Substitutions in an antibody Fv against flagellar FliJ

The target was flagellar FliJ protein from Lactobacillales: MDEMRQRKENLSSEMKQIKIEAKENAVRKDEFLEFSKQSQLFLEEMTVYLKKSRDSKRVENLMEEQKQLNQIVKKQLTDIENELEFKRKKLLLEKEEFDRLHHKKEDLNEH

The starting Fv, numbered sequentially along each chain, was: VH: QVQLQQSGDDLVKPGASVKLSCKASGYTFTSHYMDWIKQRPGQGLEWIGRIYPQYGDAYYNEIFKGKATLTVDISSSTAYIQLSSLSSEDSAVYFCARVIRKSSGLDYWGQGTSVTVSS VL: DIQMTQSPASLSASVGETVTITCRTSGDVKDNLAWYQQKQGKSPQLLVYNADDLADGVPSRFSGSGSVTQYTLKISSLQPEDFGNYYCQHGSRNSLTFGGGTKVEIK

A model of the two together, with the target as the first chain:
């Protein structure tokens, strides 16, 4: 009885923790995407301002490098998102199996 | 305390444009998305779009692209929606609402602005 | 695109009854689901977000539950001030969808 209650509490606690982590990662991803868009717009404005400058090609290279780094960071945040989603689905399956076994036990103990 | 104060109701002619405002107070205006929602009389809620005030980035429901334009004025903590080429289908109450930072939920709503397009 | 089906479209209940409203989604919305109450002539008010988190100031007789594609709002011991319209809502970073609504009337 205490062992069954403890497992149920552990599953519930792990589910809650995964939800917290997923929401925190979603906020990080959202903030990065907004920052990334603003950074690219700033660099685009700089290329116009520096068009007559010999540094124009250097700013264009920085824009390309930033695009590549942004894709890497976005992929890392998406990979974390996918890892948390996999973990969530695994816990949901464990909860469904736990509930099924508990229901089957109740059916066998009828009357 | 968070408050969203919307502009007064409007009666407009078909084909005109209208610009509605939503003044925010009681929180950091630049740190939350602001959403706009349409509700026609006797109908449900329809999402128009959202804007991120810090950068002015806006996202729209596809059916409102070309109809609605979302903007902000950070210095006055005010969000705006402009509705163009008004027709009778645009007669509705328009709400602004703040998005929770860690959710897609809308935790504070303005009082709504009624727009009536007379034929 | 996630489609949402809210049921029932309307219900009648007496003060003190327990009622449930269901929101079904066409795909897994990962508990990104909220519930709103809207009284006649007023703005919607958030009740529940993230499927089961009660918003500040909302009475504990309101509760949300569900996962994956089926979510439920439960109102225990219905009060006179609980009559009105209820909406579920799913959203992501750059999109948001409301359910069709449920009108809760006094019997």
């Amino acid at each position: 009885m205490d062992e069954m209650r403890q497992r149920k509490e552990n599953l519930s606690s792990e589910m809650k923790q995964i939800k917290i982590e997923a929401k925190e990662n979603a906020v990080r991803k959202d903030e990065f995407l907004e920052f990334s868009k603003q950074s690219q717009l700033f660099l685009e404005e700089m290329t116009v301002y520096l068009k007559k400058s010999r540094d124009s090609k250097r700013v264009e290279n920085l824009m390309e490098e930033q695009k590549q780094l942004n894709q890497i960071v976005k992929k890392q945040l998406t990979d974390i998102e996918n890892e948390l989603e996999f973990k969530r689905k695994k816990l949901l399956l464990e909860k469904e199996e736990f509930d099924r076994l508990h229901h089957k036990k109740e059916d066998l103990n009828e009357h | 305390q968070v408050q969203l104060q919307q502009s007064g109701d409007d009666l407009v002619k078909p084909g005109a444009s209208v610009k509605l405002s939503c003044k925010a107070s009681g929180y950091t205006f630049t740190s939350h998305y602001m959403d706009w929602i349409k509700q026609r009389p006797g109908q449900g809620l329809e999402w128009i779009g959202r804007i991120y005030p810090q950068y002015g980035d806006a996202y729209y429901n596809e059916i409102f692209k070309g109809k609605a334009t979302l903007t902000v004025d950070i210095s006055s903590s005010t969000a705006y929606i402009q509705l163009s080429s008004l027709s009778s289908e645009d007669s509705a109450v328009y709400f602004c609402a703040r998005v929770i930072r860690k959710s897609s939920g809308l935790d504070y709503w303005g009082q709504g602005t009624s727009v009536t397009v007379s034929s | 695109d996630i489609q949402m089906t809210q049921s029932p479209a309307s219900l009648s209940a007496s003060v003190g009854e327990t009622v449930t409203i269901t929101c079904r989604t066409s795909g897994d919305v990962k508990d990104n689901l909220a519930w709103y109450q809207q009284k006649q002539g007023k703005s919607p008010q958030l009740l529940v977000y993230n499927a089961d988190d009660l918003a500040d100031g909302v009475p504990s007789r309101f509760s949300g539950s569900g996962s994956v594609t089926q979510y439920t709002l439960k109102i225990s011991s219905l009060q006179p001030e609980d009559f009105g319209n209820y909406y579920c809502q799913h959203g992501s970073r750059n999109s948001l969808t409301f359910g069709g609504g449920t009108k809760v009337e006094i019997k």

All structures and outcomes here were predicted by computer, not measured in the laboratory.

The first mutant was heavy-chain Y55I/D57N. Y55 had rested against target E34, F35 and Q38, while D57 had formed a salt bridge with target K37, close to the like-charged E34. Predicted binding strength was lower than for the starting design. No reliable pose emerged, and neither substitution could be blamed separately.

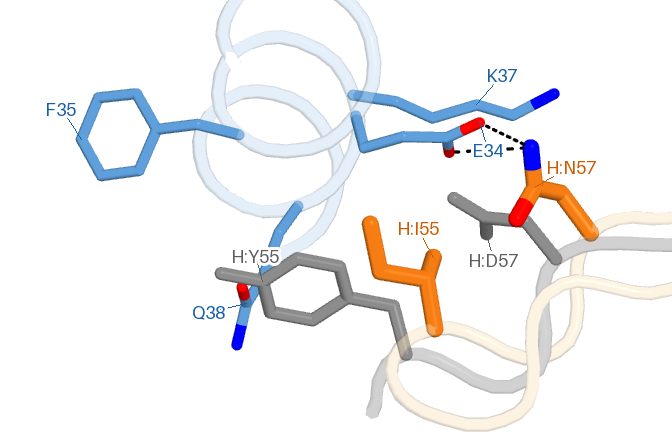
Heavy-chain Y55I/D57N near target E34, F35, K37 and Q38, with old side chains gray, new ones orange and target residues blue. The close-ups each come from a single predicted structure, whose polar contacts are dashed; a bond that most other predictions lack is treated as absent in the text.

Light-chain R93Y replaced an arginine that lay against target D30 and L33 and made salt bridges to D30 and E34. As modelled, it impaired binding. The pose was uncertain, but the likely cost was losing a positive charge beside these acidic residues.

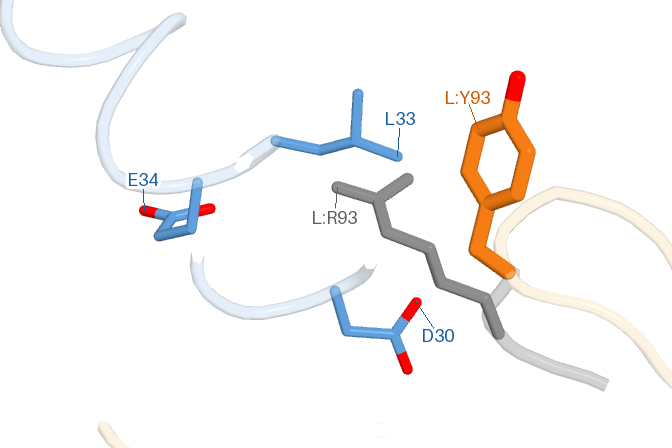
Light-chain R93Y with target D30, L33 and E34.

Heavy-chain D57Y changed only the aspartate beside target E34 and K37. This mutant was predicted to bind less tightly than the running best and could not be placed with confidence. Removing the negative charge near target E34 apparently did not compensate for a bulky ring that could form no salt bridge with K37.

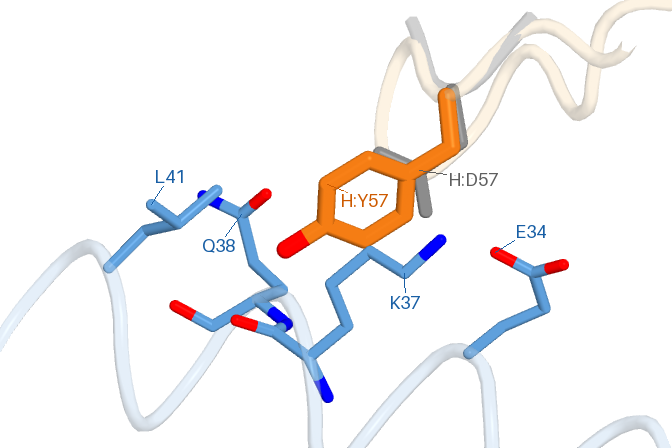
Heavy-chain D57Y with target E34, K37, Q38 and L41.

Heavy-chain Y55F came with light-chain K30M. The tyrosine had touched target E34, F35 and Q38, and the lysine target E85 and R88. The pair seemed to hurt predicted binding and left the pose unresolved. The missing hydroxyl, the missing charge or both could have been responsible.

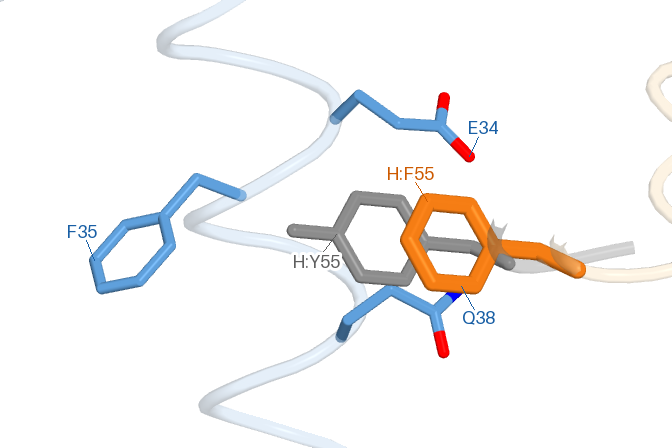
Heavy-chain Y55F with target E34, F35 and Q38.

Heavy-chain R101Q and light-chain D52N replaced the salt-bridge partners of target E31 and K19, respectively. Computed binding went down, and there was no dependable structure to inspect. Neutral amides can hydrogen bond but cannot form ion pairs, so at least one of those charges probably mattered.

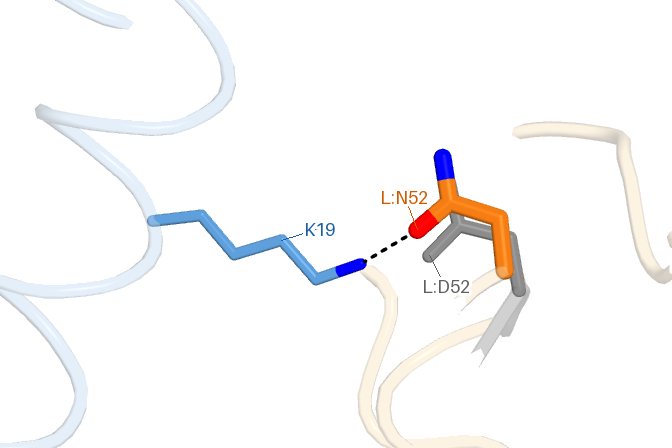
Light-chain D52N with target K19.

Heavy-chain Y55S put a small polar residue in place of the ring lying on target E34, F35 and Q38. Predicted affinity was lower than for the running best. Although the pose was uncertain, the result suggested that a hydroxyl was insufficient without tyrosine's reach and packing surface.

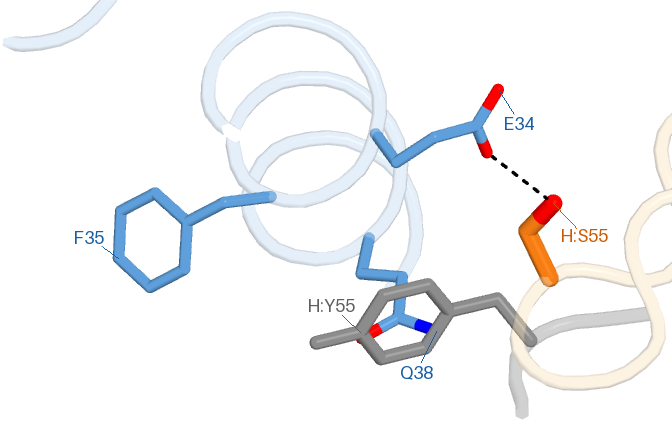
Heavy-chain Y55S with target E34, F35 and Q38.

Light-chain D28E/D31E lengthened two acidic side chains. D28 had paired with target R88 near E85, and D31 with target K19. The change appeared to impair modelled binding and gave no trustworthy pose. Since charge was conserved, side-chain length or flexibility was the likely problem at one or both positions.

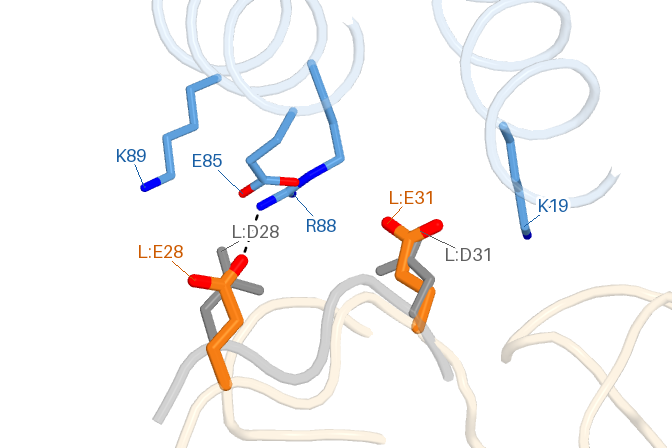
Light-chain D28E/D31E with target K19, E85, R88 and K89.

Heavy-chain Y33N replaced a tyrosine that hydrogen bonded to target D30 and E34 and leaned on D30. The mutant was expected to bind less tightly than the running best, still the starting design. Its contacts could not be assigned, but asparagine was plausibly too short to stand in for the ring and its hydroxyl.

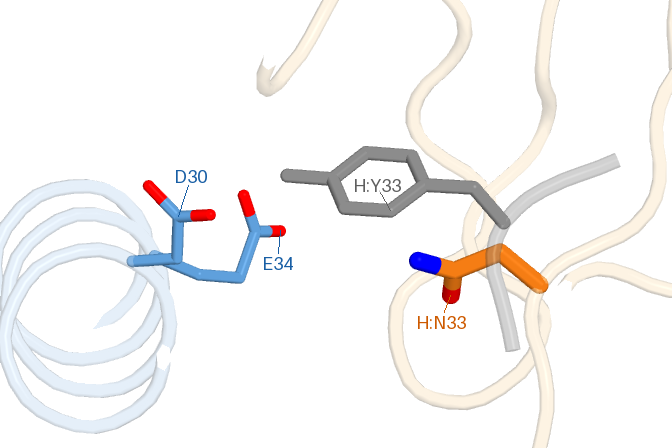
Heavy-chain Y33N with target D30 and E34.

Heavy-chain D57R reversed the charge of the residue paired with target K37 and close to E34. It seemed to help predicted binding, and this mutant became the running best. The arginine formed a salt bridge with target E34, hydrogen bonded to that residue's backbone and to Q38, and still lay against K37. Given the result with tyrosine, the gain probably came from these new interactions, beyond simply relieving repulsion.

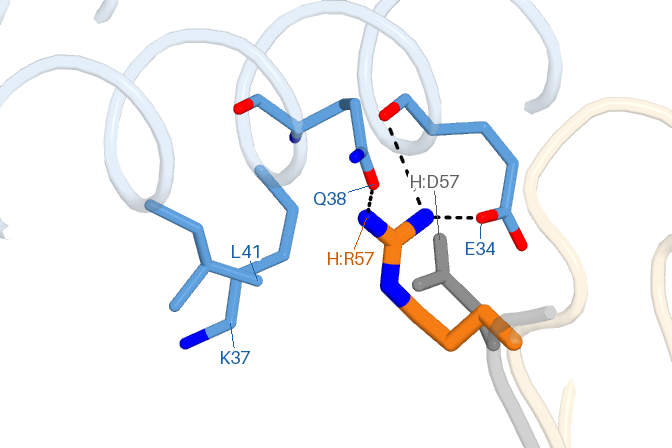
Heavy-chain D57R with target E34, K37, Q38 and L41.

On that background, heavy-chain Y59I replaced a tyrosine that both touched and hydrogen bonded to target E34. Predicted binding fell. Isoleucine made no persistent contact, heavy-chain Y33 lost its hydrogen bond to target E34, and heavy-chain R57 lost those to the E34 backbone and Q38. Contacts gained elsewhere, including a salt bridge from light-chain K30 to target E85, did not compensate. The tyrosine probably helped organize the whole network around E34.

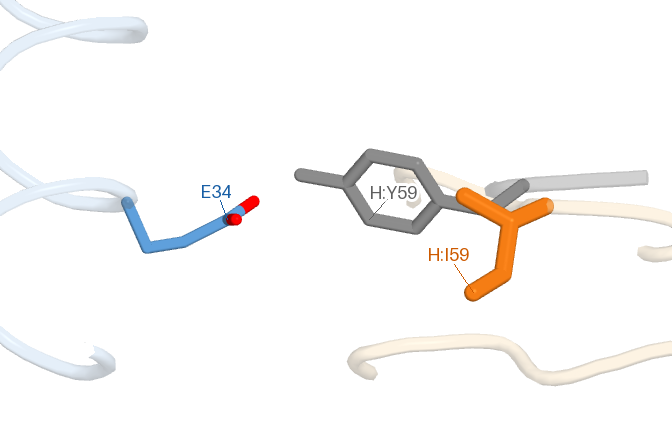
Heavy-chain Y59I with target E34.

Heavy-chain Y59H changed the same partner of target E34, together with light-chain N32E at an asparagine that by then only grazed target K23. Computed binding strength was below that of the running best. The new glutamate paired with K23, but histidine scarcely reached target E34, and heavy-chain Y33 again lost its hydrogen bond there. Disruption around E34 may have outweighed the new salt bridge, though neither substitution was tested alone.

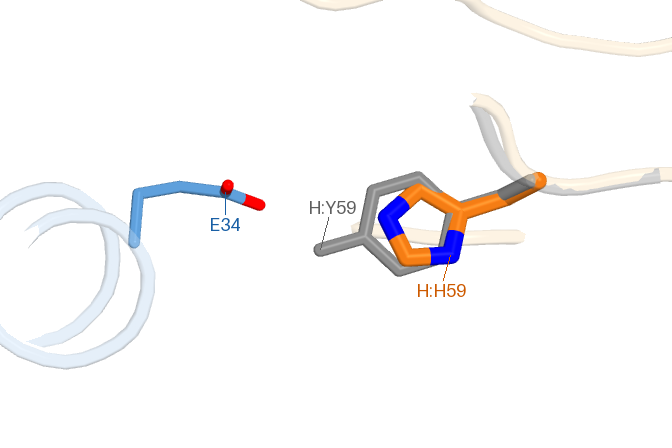
Heavy-chain Y59H with target E34.

Heavy-chain K102H was combined with light-chain N50L. The lysine had rested on target V27, while the asparagine had touched target K19 and K23, with a backbone hydrogen bond to K19. The pair appeared to enhance modelled binding, and both were carried forward. Histidine and leucine each settled against target K23, and heavy-chain R101 took up contact with V27. Light-chain D31 and D53 gained salt bridges to target R88 and K23, respectively, while light-chain D28 and R93 lost theirs to target R88 and D30. Packing around the hydrocarbon stem of K23 may have helped, but the credit could not be divided between the substitutions.

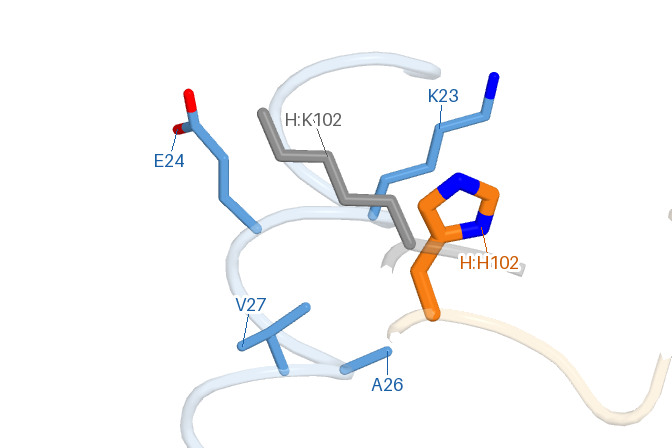
Heavy-chain K102H with target K23, E24, A26 and V27.

Light-chain R93V replaced the arginine that still lay along target D30 and L33 and paired with E34. This mutant was predicted to bind far less tightly than the running best, and no credible pose was found. With tyrosine also unfavorable here, the position seemed to need a long, positively charged side chain.

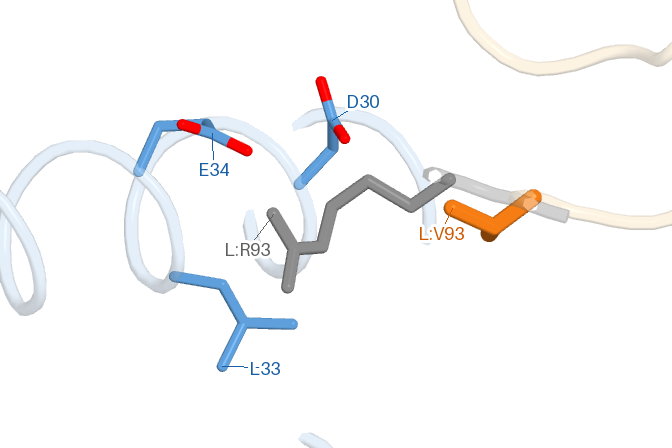
Light-chain R93V with target D30, L33 and E34.

Light-chain D31F exchanged the aspartate now paired with target R88 for an aromatic ring. It was predicted to help binding and joined the running best. The ring lay against target E85, R88 and K89. Light-chain D52 picked up a salt bridge to R88, light-chain L50 gained a backbone hydrogen bond to it, and light-chain K30 hydrogen bonded to target N82. The stems of the target's charged side chains probably offered the ring a nonpolar surface, while its neighbors supplied the polar contacts.

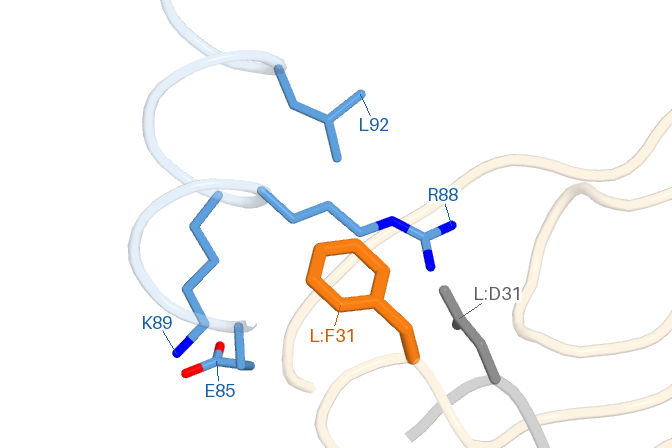
Light-chain D31F with target E85, R88, K89 and L92.

Heavy-chain R57K kept the positive charge at the position contacting target E34, K37 and Q38. Predicted binding went down sharply, and the pose became unreliable. Charge alone was apparently insufficient, perhaps because lysine's single amino group could not reproduce the spread of hydrogen bonds from arginine's guanidinium.

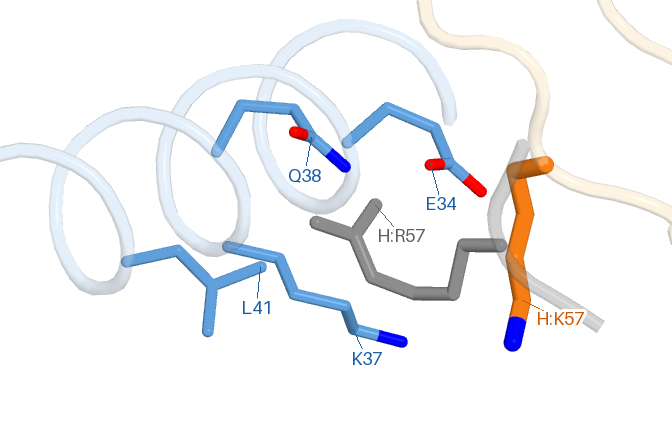
Heavy-chain R57K with target E34, K37, Q38 and L41.

Light-chain D53E extended an aspartate that bridged target K19 and K23. Predicted binding strength was about level with the running best, and the substitution was not kept. Glutamate retained only the K23 salt bridge, suggesting that the link to K19 from this position contributed little.

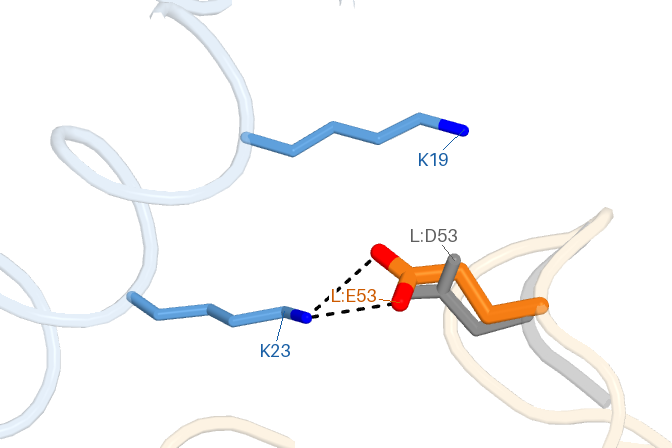
Light-chain D53E with target K19 and K23.

Light-chain F31E put an acid in place of the ring resting on target E85, R88 and K89. As modelled, it impaired binding. Glutamate paired with R88, but the ring's packing disappeared, as did the hydrogen bonds from light-chain K30 to target N82 and light-chain L50 to target R88. Broad packing again seemed more valuable here than a salt bridge.

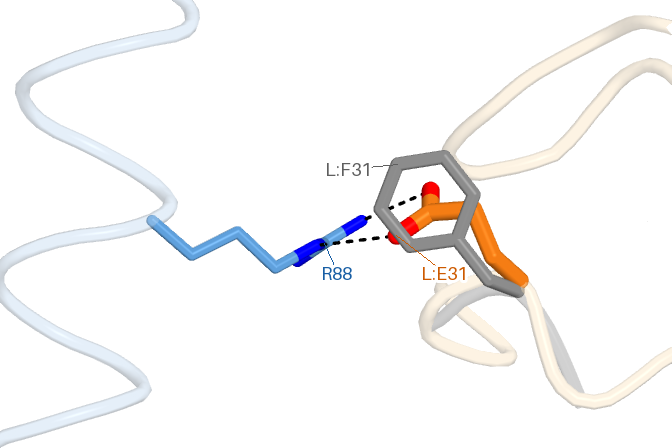
Light-chain F31E with target R88, the old binder superposed on the new pose.

The best design overall carried heavy-chain D57R/K102H and light-chain D31F/N50L. It had a confidently modelled interface and was predicted to bind far better than the starting Fv.

Its sequence was: VH: QVQLQQSGDDLVKPGASVKLSCKASGYTFTSHYMDWIKQRPGQGLEWIGRIYPQYGRAYYNEIFKGKATLTVDISSSTAYIQLSSLSSEDSAVYFCARVIRHSSGLDYWGQGTSVTVSS VL: DIQMTQSPASLSASVGETVTITCRTSGDVKFNLAWYQQKQGKSPQLLVYLADDLADGVPSRFSGSGSVTQYTLKISSLQPEDFGNYYCQHGSRNSLTFGGGTKVEIK

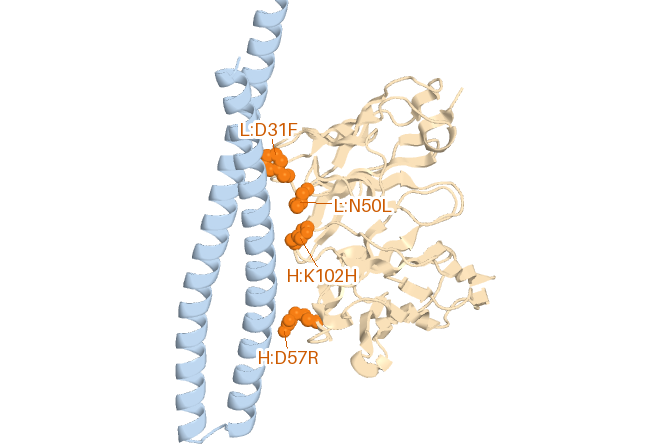
The final complex, with the target pale blue, the binder pale orange and side chains differing from the start as orange spheres.

Taken together, the predictions favored a binder that surrounded target E34 with tyrosines and arginines. The tyrosines were at heavy-chain 33, 55 and 59, alongside the untested heavy-chain Y52, and the arginines at heavy-chain 57 and light-chain 93. Elsewhere they favored packing against the target's long charged side chains, with phenylalanine at light-chain 31 on target E85, R88 and K89, and heavy-chain H102 and light-chain L50, supported only as a pair, on target K23. Complementary charges completed the interface, with heavy-chain R101 facing target E31 and light-chain D52 and D53 facing the basic patch of target K19, K23 and R88. Either acid served at light-chain 53.

The predictions argued most strongly against replacing either arginine at target E34, even with lysine at heavy-chain 57. They also disfavored shrinking the surrounding tyrosines, neutralizing heavy-chain R101 and light-chain D52 together, and trading the ring at light-chain 31 for a salt bridge.